Researcher: What makes this site hard to bind? I see an exposed arginine with greasy side chains close by, acidic residues not far away, and loops offering mostly backbone and small side chains.

Modeller: That mixture is the problem. A binder has to cover the greasy part without stranding the arginine's positive charge, and still find polar partners around the edge. The target is a transcriptional regulator from Microbacteriaceae with an XRE-family helix-turn-helix domain, a fold that typically binds DNA. The binder is a nanobody.

Researcher: Here are the starting sequences, numbered straight along each chain rather than by an antibody scheme.
Target: MRNATVSKFPEQTSHRNNVAAAVRAHMGVRQIKDAALAREIGMTQSTMSRRTNGEMPFDVDELGRIARVFGISLVELISMPKGHPSD
Starting binder: EVQLVESGGGLVQTGDSLRLSCAASGSNVSNKAMAWFRQAPGKQRELVARVAPTGFTNYADFAKVRFTISRDTAKQTVYLQMSSLRPEDTAVYYCAVDKGFYYYWGQGTQVTVSS

Structure prediction before any mutation:
């Protein structure tokens, strides 16, 4: 939430940030780095970084390509992974 | 329910090669990513290599020169080819299926590399 002044638009950044966090978590669990993932789905590392840090949204096609690389469904990709059973 | 059986571990000498195998049964895993992890005594389990159903592979830094992951989808089997083995590669090696939110683990196979 920004200081003092509230935007009239819905908080679009909350969905974007949640998706970015989920993708980062899935990447972390699988030890897949921004550069490798970016190369595999056809974007630059800087473009990937802006998506994974929540600065810009992933579009649906980008998420679909990522899901295929991870071997999981789109629904799974945008949901936070569990911390177990690897512990 | 999936079952994973690792094989190919053993005692080898520094510089040797080994090929680990992991057969999946009880469930079709052709649309799932599979991986090898390892756990040395006193250390946390760590990723070695992962192969996606698309064929995309990724490796831990220590593995990317000396180890190769591959899969035979028809046999529901994933392999880890290990070359130029060193004593620090001594660990239990686990096969895993990526279930999206977690990994299912096999029982593991011991690899011991003597100097």
């Amino acid at each position: 939430m920004r200081n003092a002044t509230v935007s009239k638009f819905p908080e679009q950044t909350s969905h974007r940030n949640n998706v970015a966090a989920a993708v980062r978590a899935h990447m972390g669990v699988r030890q897949i780095k921004d550069a490798a993932l970016a190369r595999e789905i056809g974007m630059t590392q800087s473009t990937m970084s802006r998506r994974t840090n929540g600065e810009m949204p992933f579009d649906v096609d980008e998420l679909g390509r990522i899901a295929r690389v991870f071997g999981i469904s789109l629904v799974e990709l945008i949901s936070m992974p569990k911390g177990h059973p690897s512990d | 329910e999936v079952q994973l059986v690792e094989s190919g571990g053993g005692l080898v000498q520094t510089g040797d090669s080994l090929r680990l195998s992991c057969a999946a049964s009880g469930s079709n895993v052709s649309n799932k990513a599979m991986a090898w992890f390892r756990q040395a005594p006193g250390k946390q389990r760590e990723l070695v290599a992962r192969v996606a159903p698309t064929g995309f592979t990724n490796y831990a830094d220590f593995a990317k020169v000396r180890f190769t992951i591959s899969r035979d989808t028809a046999k529901q089997t994933v392999y880890l080819q290990m070359s130029s083995l060193r004593p620090e590669d001594t660990a239990v090696y686990y096969c895993a299926v990526d279930k999206g939110f977690y990994y299912y683990w096999g029982q593991g196979t011991q690899v011991t590399v003597s100097s």
Where does the starting binder touch the target?

Modeller: Nobody has measured binding here; the structures and the effects alike come from a structure prediction model. In the starting model, binder CDR2 does much of the work. R50 lies against target R30 and F70, F56 against target E40 and V69, and N58 against target I32. P53 meets target G71 and T54 meets target R68. In CDR3, D98 forms a salt bridge with target R30, G100 bonds to R30 through its backbone, and F101 rests on target S79 and P81. Framework L47 covers target Q31.

Researcher: Take N31→D/Y103→D, one mutation in CDR1 and one in CDR3. Is this a neutral change as far as binding goes?

Modeller: No, it's predicted to be detrimental, so the best design so far is still the start. N31 only grazes target G71, and Y103 only grazes target V29 and R30. The mutant gets no reliable pose, so its new contacts can't be read. An acid near R30 looks reasonable on charge alone, so the contacts don't explain the loss.

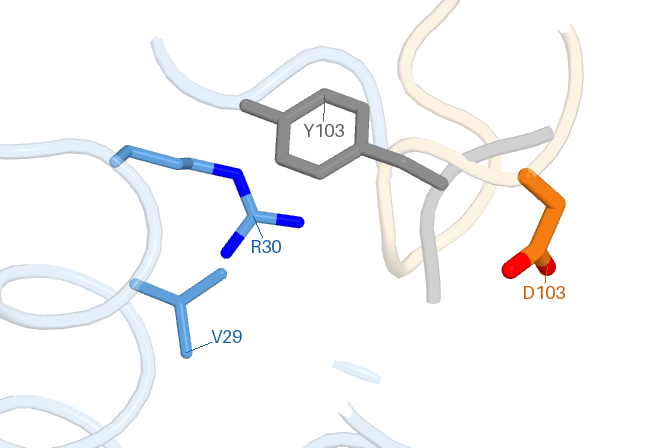
Binder Y103→D near target V29 and R30, with the old side chain in gray, the new one in orange and the target in blue. Only one of the repeated predictions is pictured each time, with dashes for its possible hydrogen bonds; the discussion ignores those that don't recur across predictions.

Researcher: Now F56→L, in CDR2. If this mutant were built, would it beat the best design so far?

Modeller: Probably not; it's predicted to fall short, and F56 stays. F56 lies against target E40 and V69, and the model can't place the leucine version with confidence. Leucine is greasy too, but it has no aromatic ring, which may be what this spot misses.

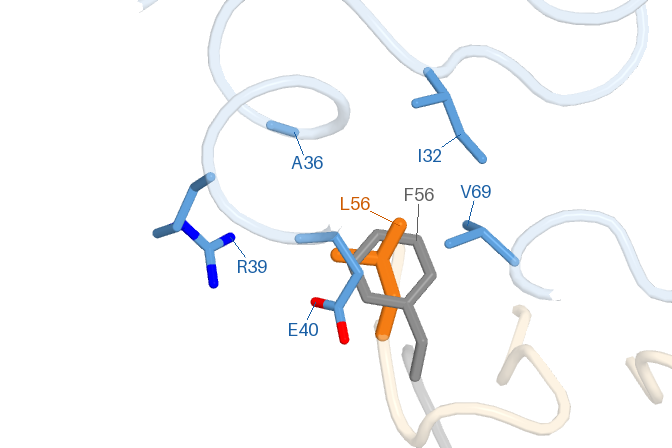
Binder F56→L near target I32, A36, R39, E40 and V69.

Researcher: How is binding affected by R50→E/F56→Y, both in CDR2?

Modeller: Negatively, and by a large margin in the prediction; neither mutation is kept. R50 sits near target R30 despite their matching charges, touches F70 and bonds to F70's backbone. F56 covers target E40 and V69. The mutant's pose is too uncertain to show what replaces any of this. E50 would bring a charge opposite to R30's, so charge alone doesn't account for the result, and the two mutations can't be separated.

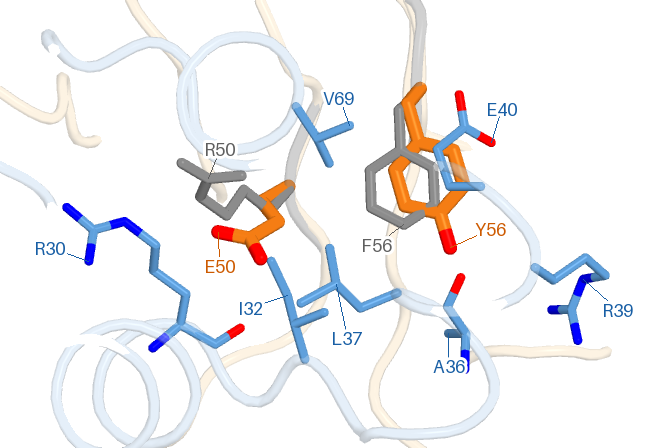
Binder R50→E/F56→Y, laid onto the earlier design's pose, near target R30, I32, A36, L37, R39, E40 and V69.

Researcher: Next is F56→H/K99→R/Y103→T, with one mutation in CDR2 and two in CDR3. Is the effect on affinity positive, negative or null?

Modeller: Negative, and strongly so by prediction. The best design so far is unchanged. F56 has the substantial contacts, with target E40 and V69, while K99 just reaches target E76 and Y103 just reaches V29 and R30. No trustworthy pose emerges for the mutant. Histidine is more polar than phenylalanine, which may suit the area around V69 poorly, but three mutations share the blame.

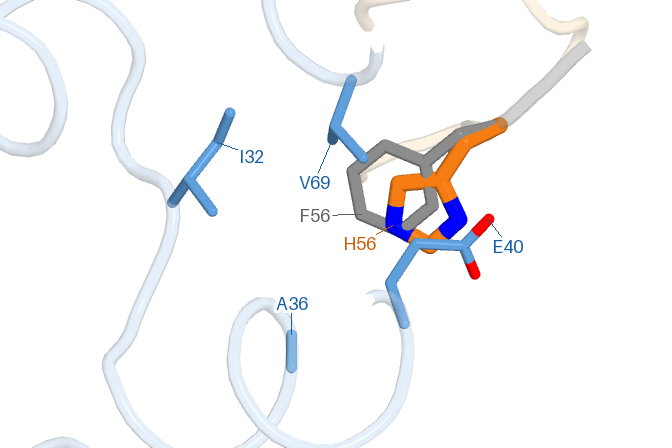
Binder F56→H, laid onto the earlier design's pose, near target I32, A36, E40 and V69.

Researcher: D98→E in CDR3 keeps the negative charge. Does it reduce the binder's affinity for the target?

Modeller: Yes, affinity is predicted to decrease, so D98 stays for now. D98 forms a salt bridge with target R30, and the model doesn't settle on a pose that would show whether E98 does the same. The charge is identical and the side chain longer, so the extra length may be the trouble.

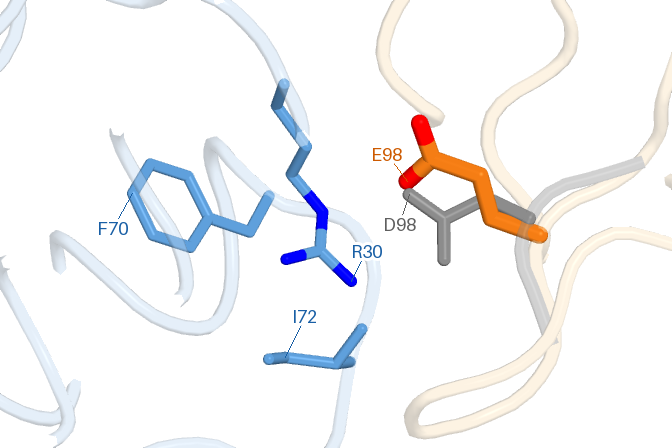
Binder D98→E, laid onto the earlier design's pose, near target R30, F70 and I72.

Researcher: What consequence does G100→V/F101→Y, a neighbouring pair in CDR3, have for the binding of the binder to the target?

Modeller: Binding is predicted to become stronger, and both mutations carry forward. V100 keeps the backbone hydrogen bond to target R30, and its new side chain reaches target I72 and E76. Y101 keeps the contact with target P81 but trades S79 for K82. The greasy contact between V100 and I72 may help, though the pair can't be split.

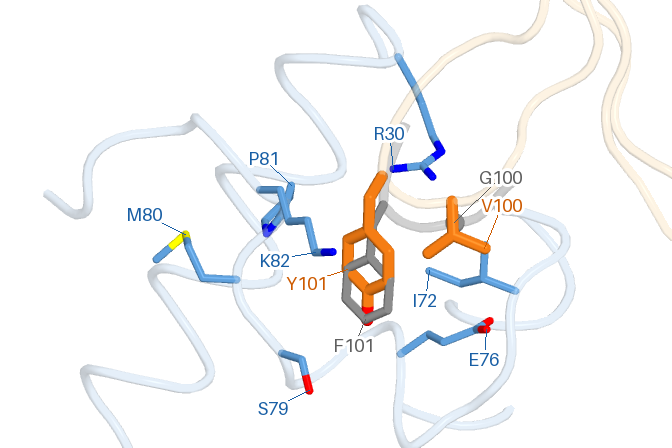
Binder G100→V/F101→Y near target R30, I72, E76, S79, M80, P81 and K82.

Researcher: From that design, try D98→A/V100→G/Y102→S, all in CDR3. Is it a neutral change for binding?

Modeller: No, it's predicted to be beneficial, and all three mutations are kept. The salt bridge from D98 to target R30 goes, leaving A98 with only light contacts. G100 loses the valine's contacts, but its backbone now bonds to target R30 and E76. Position 102 has no lasting contact before or after. Elsewhere, binder K32 gains a salt bridge with target E76, and A33 gains a backbone bond to G71. R50 loses its bond to the F70 backbone, and N58 loses one to the Q31 backbone. The new K32 charge pair may help offset the lost one, but no single mutation can take the credit.

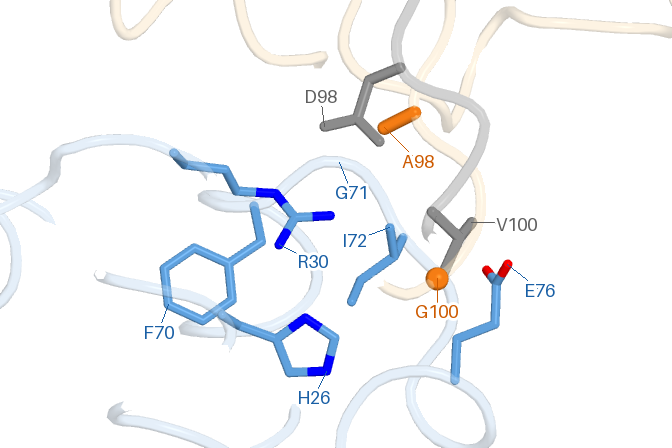
Binder D98→A/V100→G near target H26, R30, F70, G71, I72 and E76.

Researcher: With that background in place, F56→H comes up alone. Would this mutant, if built, beat the best design so far?

Modeller: Probably not; it's predicted to fall far short, and F56 remains. In this design F56 touches target I32 as well as E40 and V69. With histidine there, the model loses confidence in the whole arrangement. Histidine's greater polarity is a plausible reason beside I32 and V69, and here no other mutation clouds the reading.

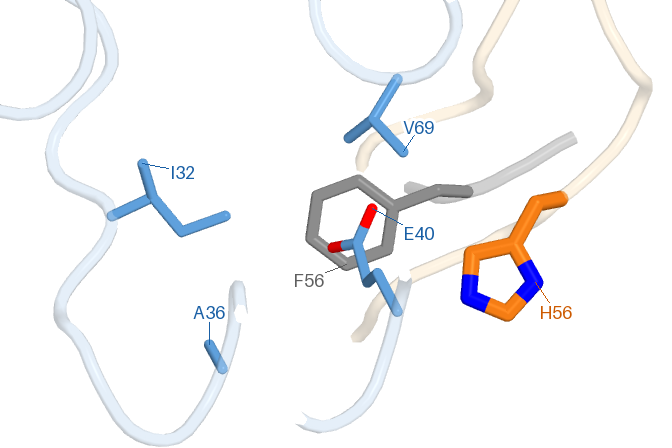
Binder F56→H near target I32, A36, E40 and V69.

Researcher: How is binding affected by A33→V/F56→I/Y103→N, with one mutation in each CDR?

Modeller: Negatively, with a large predicted drop, so none is kept. A33 bonds to target G71 backbone to backbone and rests against it, F56 covers target I32, E40 and V69, and Y103 has no steady partner. The mutant's contacts can't be resolved. Isoleucine is greasy but lacks phenylalanine's ring, which may matter; the added bulk of V33 is equally untested on its own.

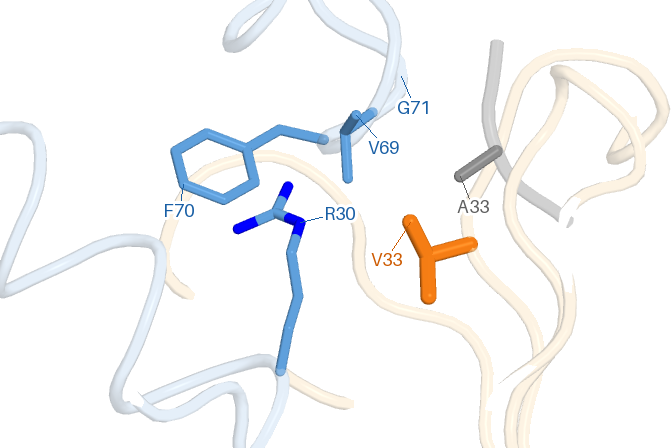
Binder A33→V near target R30, V69, F70 and G71.

Researcher: Consider F56→L/Y101→W, in CDR2 and CDR3. Is the effect on affinity positive, negative or null?

Modeller: Negative, and heavily so in the prediction. The best design so far keeps F56 and Y101. By now Y101 touches target A25, H26, M80 and P81, and its side chain bonds to H26 and to the backbone of S79. No dependable pose shows what W101 does instead. Tryptophan is aromatic but larger, so size may count against it, though L56 changes at the same time.

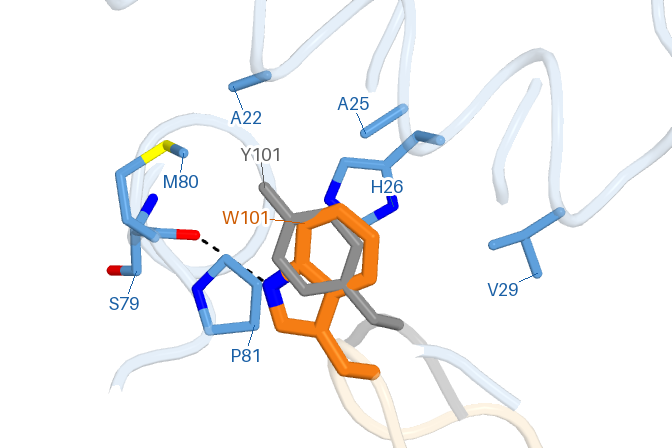
Binder Y101→W near target A22, A25, H26, V29, S79, M80 and P81.

Researcher: A98→D puts the original aspartate back in CDR3, by itself. Does it reduce the binder's affinity for the target?

Modeller: Yes, affinity is predicted to decrease, and by a lot, so A98 stays. The salt bridge with target R30 does return. Yet K32 loses its salt bridge with target E76, and A33 loses its contact and backbone bond with G71. Those losses may outweigh the regained charge pair, but the contacts give only a partial explanation.

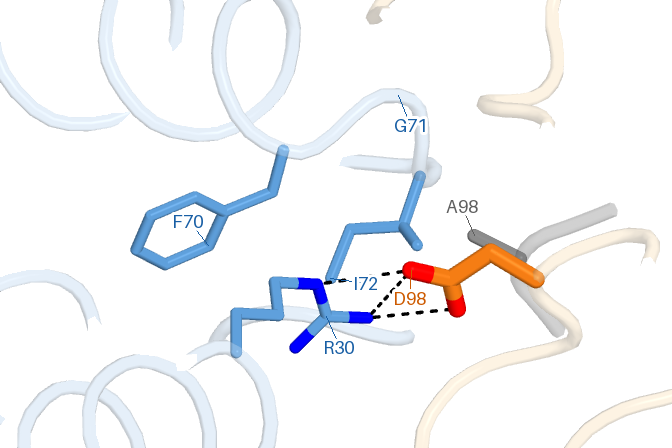
Binder A98→D near target R30, F70, G71 and I72.

Researcher: What consequence does A52→S/T54→G/Y101→V, two mutations in CDR2 and one in CDR3, have for binding?

Modeller: Binding is predicted to become much weaker; all three are dropped. A52 touches target V69, T54 touches R68 and V69, and Y101 holds its cluster around H26 and P81. None of the replacements can be placed reliably. Valine's side chain can't make the hydrogen bonds that Y101 makes, a likely cost, but the other two mutations may contribute.

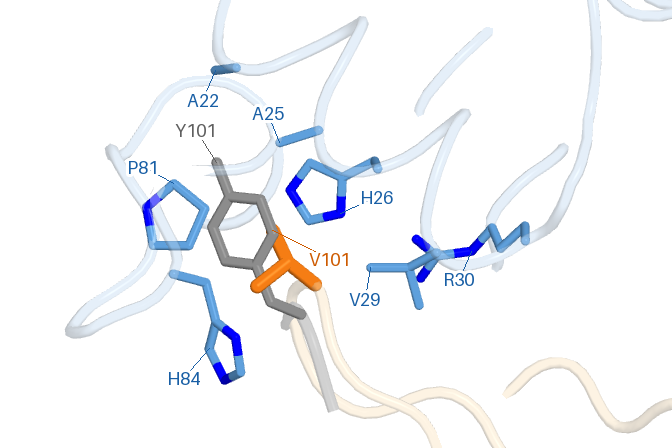
Binder Y101→V near target A22, A25, H26, V29, R30, P81 and H84.

Researcher: Is R50→K/F56→Q/K99→T, again across CDR2 and CDR3, a neutral change as far as binding goes?

Modeller: No, it's predicted to be strongly detrimental, and the best design so far stands. R50 lies against target R30 and bonds to its backbone, F56 covers I32, E40 and V69, and K99 forms a salt bridge with target E76. The model offers no firm pose for the mutant. Uncharged T99 can't keep that salt bridge, which may be part of the loss. How much belongs to each mutation is unknown.

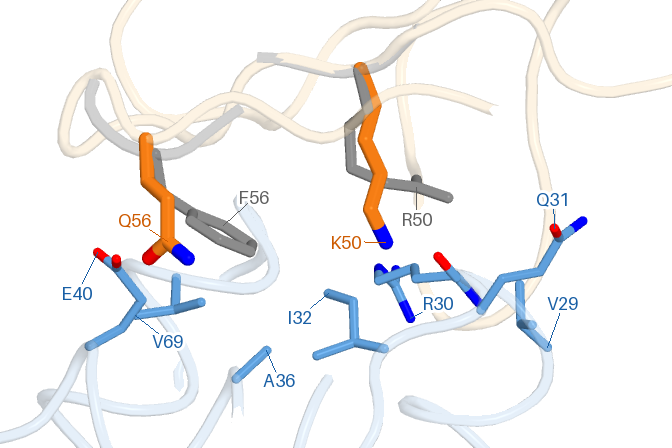
Binder R50→K/F56→Q, laid onto the earlier design's pose, near target V29, R30, Q31, I32, A36, E40 and V69.

Researcher: F56→Y/Y101→H keeps a ring at both positions. If built, would this mutant beat the best design so far?

Modeller: Probably not; the prediction puts it far behind, and neither mutation is kept. F56 covers target I32, E40 and V69, while Y101 touches A25, H26, M80 and P81 and bonds to H26 and the S79 backbone. What the new side chains do is unclear, as the pose is unreliable. Tyrosine brings a polar hydroxyl to the greasy spot under F56, a possible cost, but H101 arrives with it.

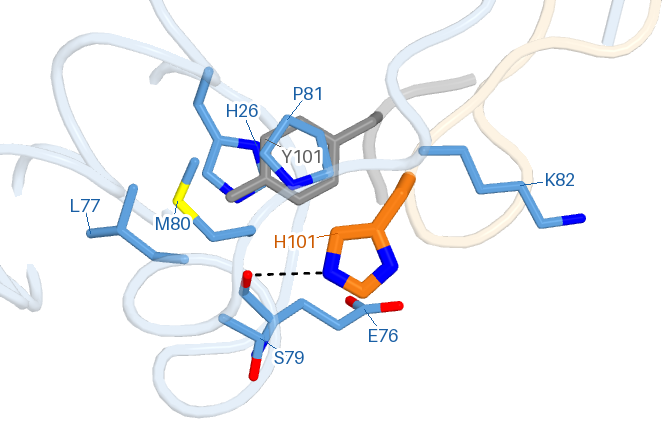
Binder Y101→H near target H26, E76, L77, S79, M80, P81 and K82.

Researcher: How is binding affected by G100→N, alone in CDR3?

Modeller: Negatively, and severely by prediction, so G100 stays. Its backbone bonds to target R30 and E76, and those bonds can't be confirmed in the mutant because its pose isn't settled. Asparagine adds a polar side chain where glycine has none, which may disturb the fit. Bulk alone can't be the rule, since V100 was accepted in an earlier design.

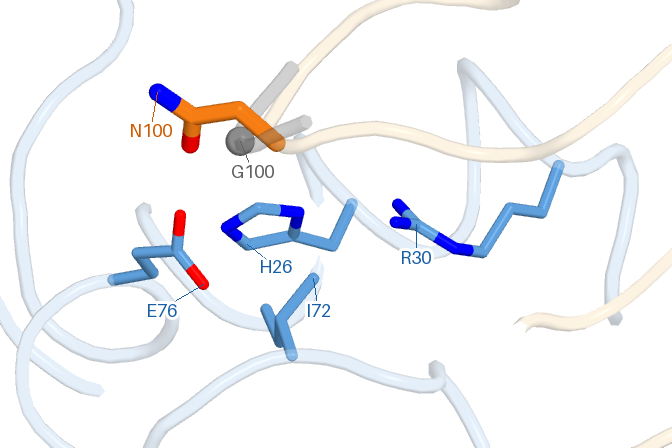
Binder G100→N near target H26, R30, I72 and E76.

Researcher: R50→Y in CDR2 swaps a charge for a ring. Is its effect on affinity positive, negative or null?

Modeller: Positive, by prediction, and Y50 joins the best design so far. R50 sits close to target R30, with like charges facing each other. Y50 bonds to R30 instead, touches R30 and I32, and bonds to the V69 backbone. F56 also gains target A36, N58 regains the Q31 backbone bond, and Y103 now rests on V29. The K32 salt bridge with target E76 and A33's contacts with G71 disappear, so they can't be indispensable. Removing the like-charge pairing while adding an aromatic ring is the likely reason.

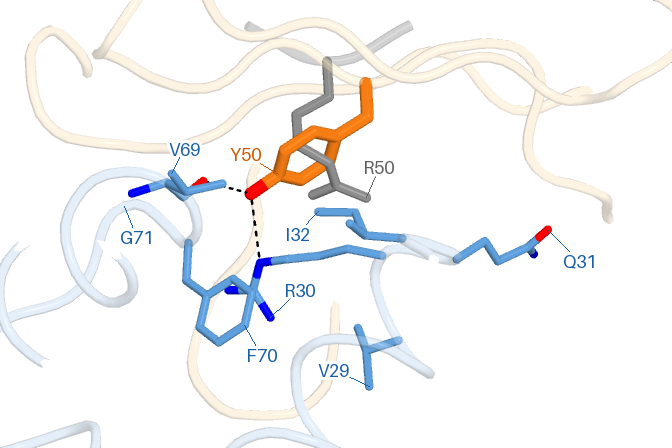
Binder R50→Y near target V29, R30, Q31, I32, V69, F70 and G71.

Researcher: Does K32→L/Y50→F/Y101→D, one mutation per CDR, reduce the binder's affinity for the target?

Modeller: Yes, affinity is predicted to decrease sharply, and none of the three is kept. K32 now merely brushes target G71. Y50 has its bonds to R30 and the V69 backbone, and Y101 touches A25, H26, P81 and H84 and bonds to H26. The mutant's own contacts stay unresolved. Phenylalanine has no hydroxyl with which to make Y50's hydrogen bonds, a plausible loss, but not one this mutant isolates.

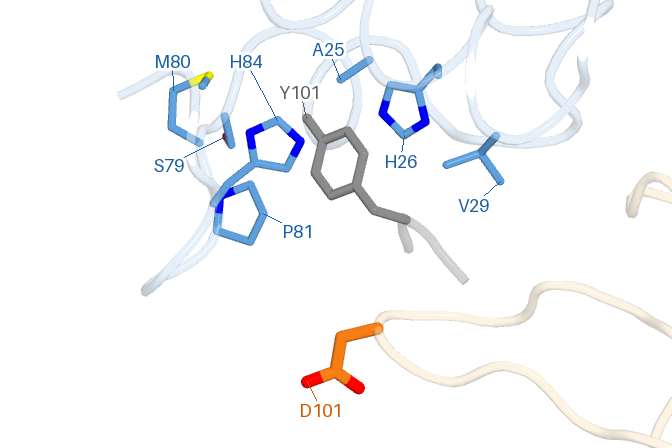
Binder Y101→D, laid onto the earlier design's pose, near target A25, H26, V29, S79, M80, P81 and H84.

Researcher: What consequence does Y50→R/T54→V/G100→D have for binding, with two mutations in CDR2 and one in CDR3?

Modeller: Binding is predicted to become far weaker, so Y50, T54 and G100 stay. Y50 has the contacts just described, T54 rests on target R68, and G100 lies only lightly near H26, R30 and E76. The model gives no clear view of the replacements. R50 would bring back a positive charge beside target R30, which may hurt, though the other two mutations could matter as much.

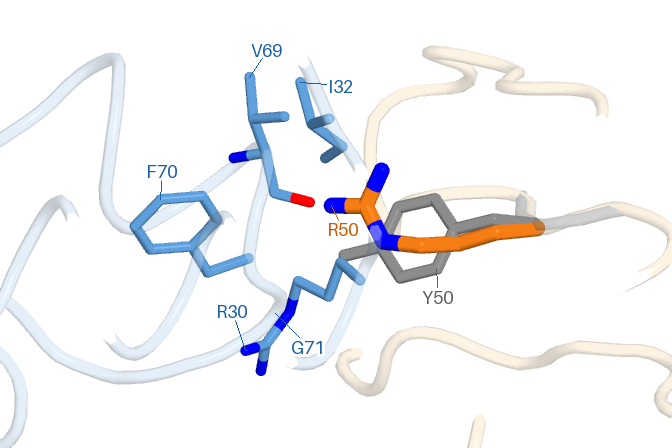
Binder Y50→R, laid onto the earlier design's pose, near target R30, I32, V69, F70 and G71.

Researcher: And N31→H, alone in CDR1: is it a neutral change as far as binding goes?

Modeller: Yes, roughly neutral by prediction, and the best design so far keeps N31. Either residue makes only slight contact with target G71. Y101 loses its contact with target H84, without a clear effect on the outcome. A position so lightly engaged may simply have little influence.

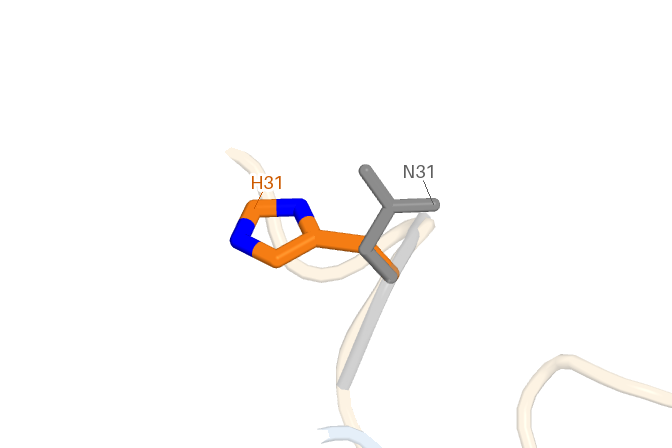
Binder N31→H, with no target residue close enough to be drawn.

Researcher: Which design is the overall best, then?

Modeller: The one with R50→Y/D98→A/F101→Y/Y102→S relative to the start. It is predicted to bind far better than the starting binder, with a confident interface.
Final binder: EVQLVESGGGLVQTGDSLRLSCAASGSNVSNKAMAWFRQAPGKQRELVAYVAPTGFTNYADFAKVRFTISRDTAKQTVYLQMSSLRPEDTAVYYCAVAKGYSYYWGQGTQVTVSS

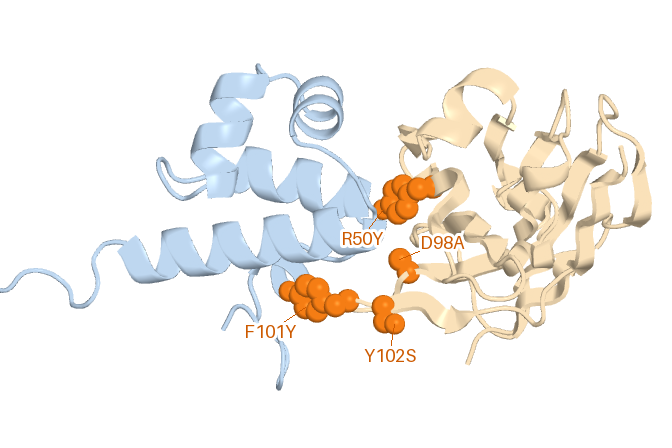
The whole final complex, with the target in pale blue, the binder in pale orange and the side chains that differ from the start as orange spheres.

Researcher: What does this target want from a binder?

Modeller: The predictions favor an aromatic core in CDR2. At position 50, beside target R30, I32 and V69, they favor tyrosine, a ring that can also hydrogen bond; the single swap from arginine supports this. At 56, against target I32, A36, E40 and V69, they favor phenylalanine. Leucine and histidine each fall short alone, while tyrosine, isoleucine and glutamine fail only in company.

In CDR3, tyrosine at 101 suits target H26 and P81. Tryptophan, valine, histidine and aspartate all do far worse there, but always alongside other mutations. Small residues are favored at 98 and 100: aspartate at 98 and asparagine at 100 are each far worse alone, although valine at 100 was once accepted.

Around this core, L47 covers target Q31, P53 meets G71, and N58 bonds to the backbones of R30 and Q31; none of these three is tested. A52, T54 and Y103 also make contacts, but they are changed only in combinations. Position 31 appears tolerant of histidine.

What to avoid, on these predictions, is a positive charge at 50 facing target R30, a polar replacement for F56, and an acid at 98 added just to pair with R30. That last salt bridge does form, and the design still ranks far lower. One attractive contact doesn't make a better interface.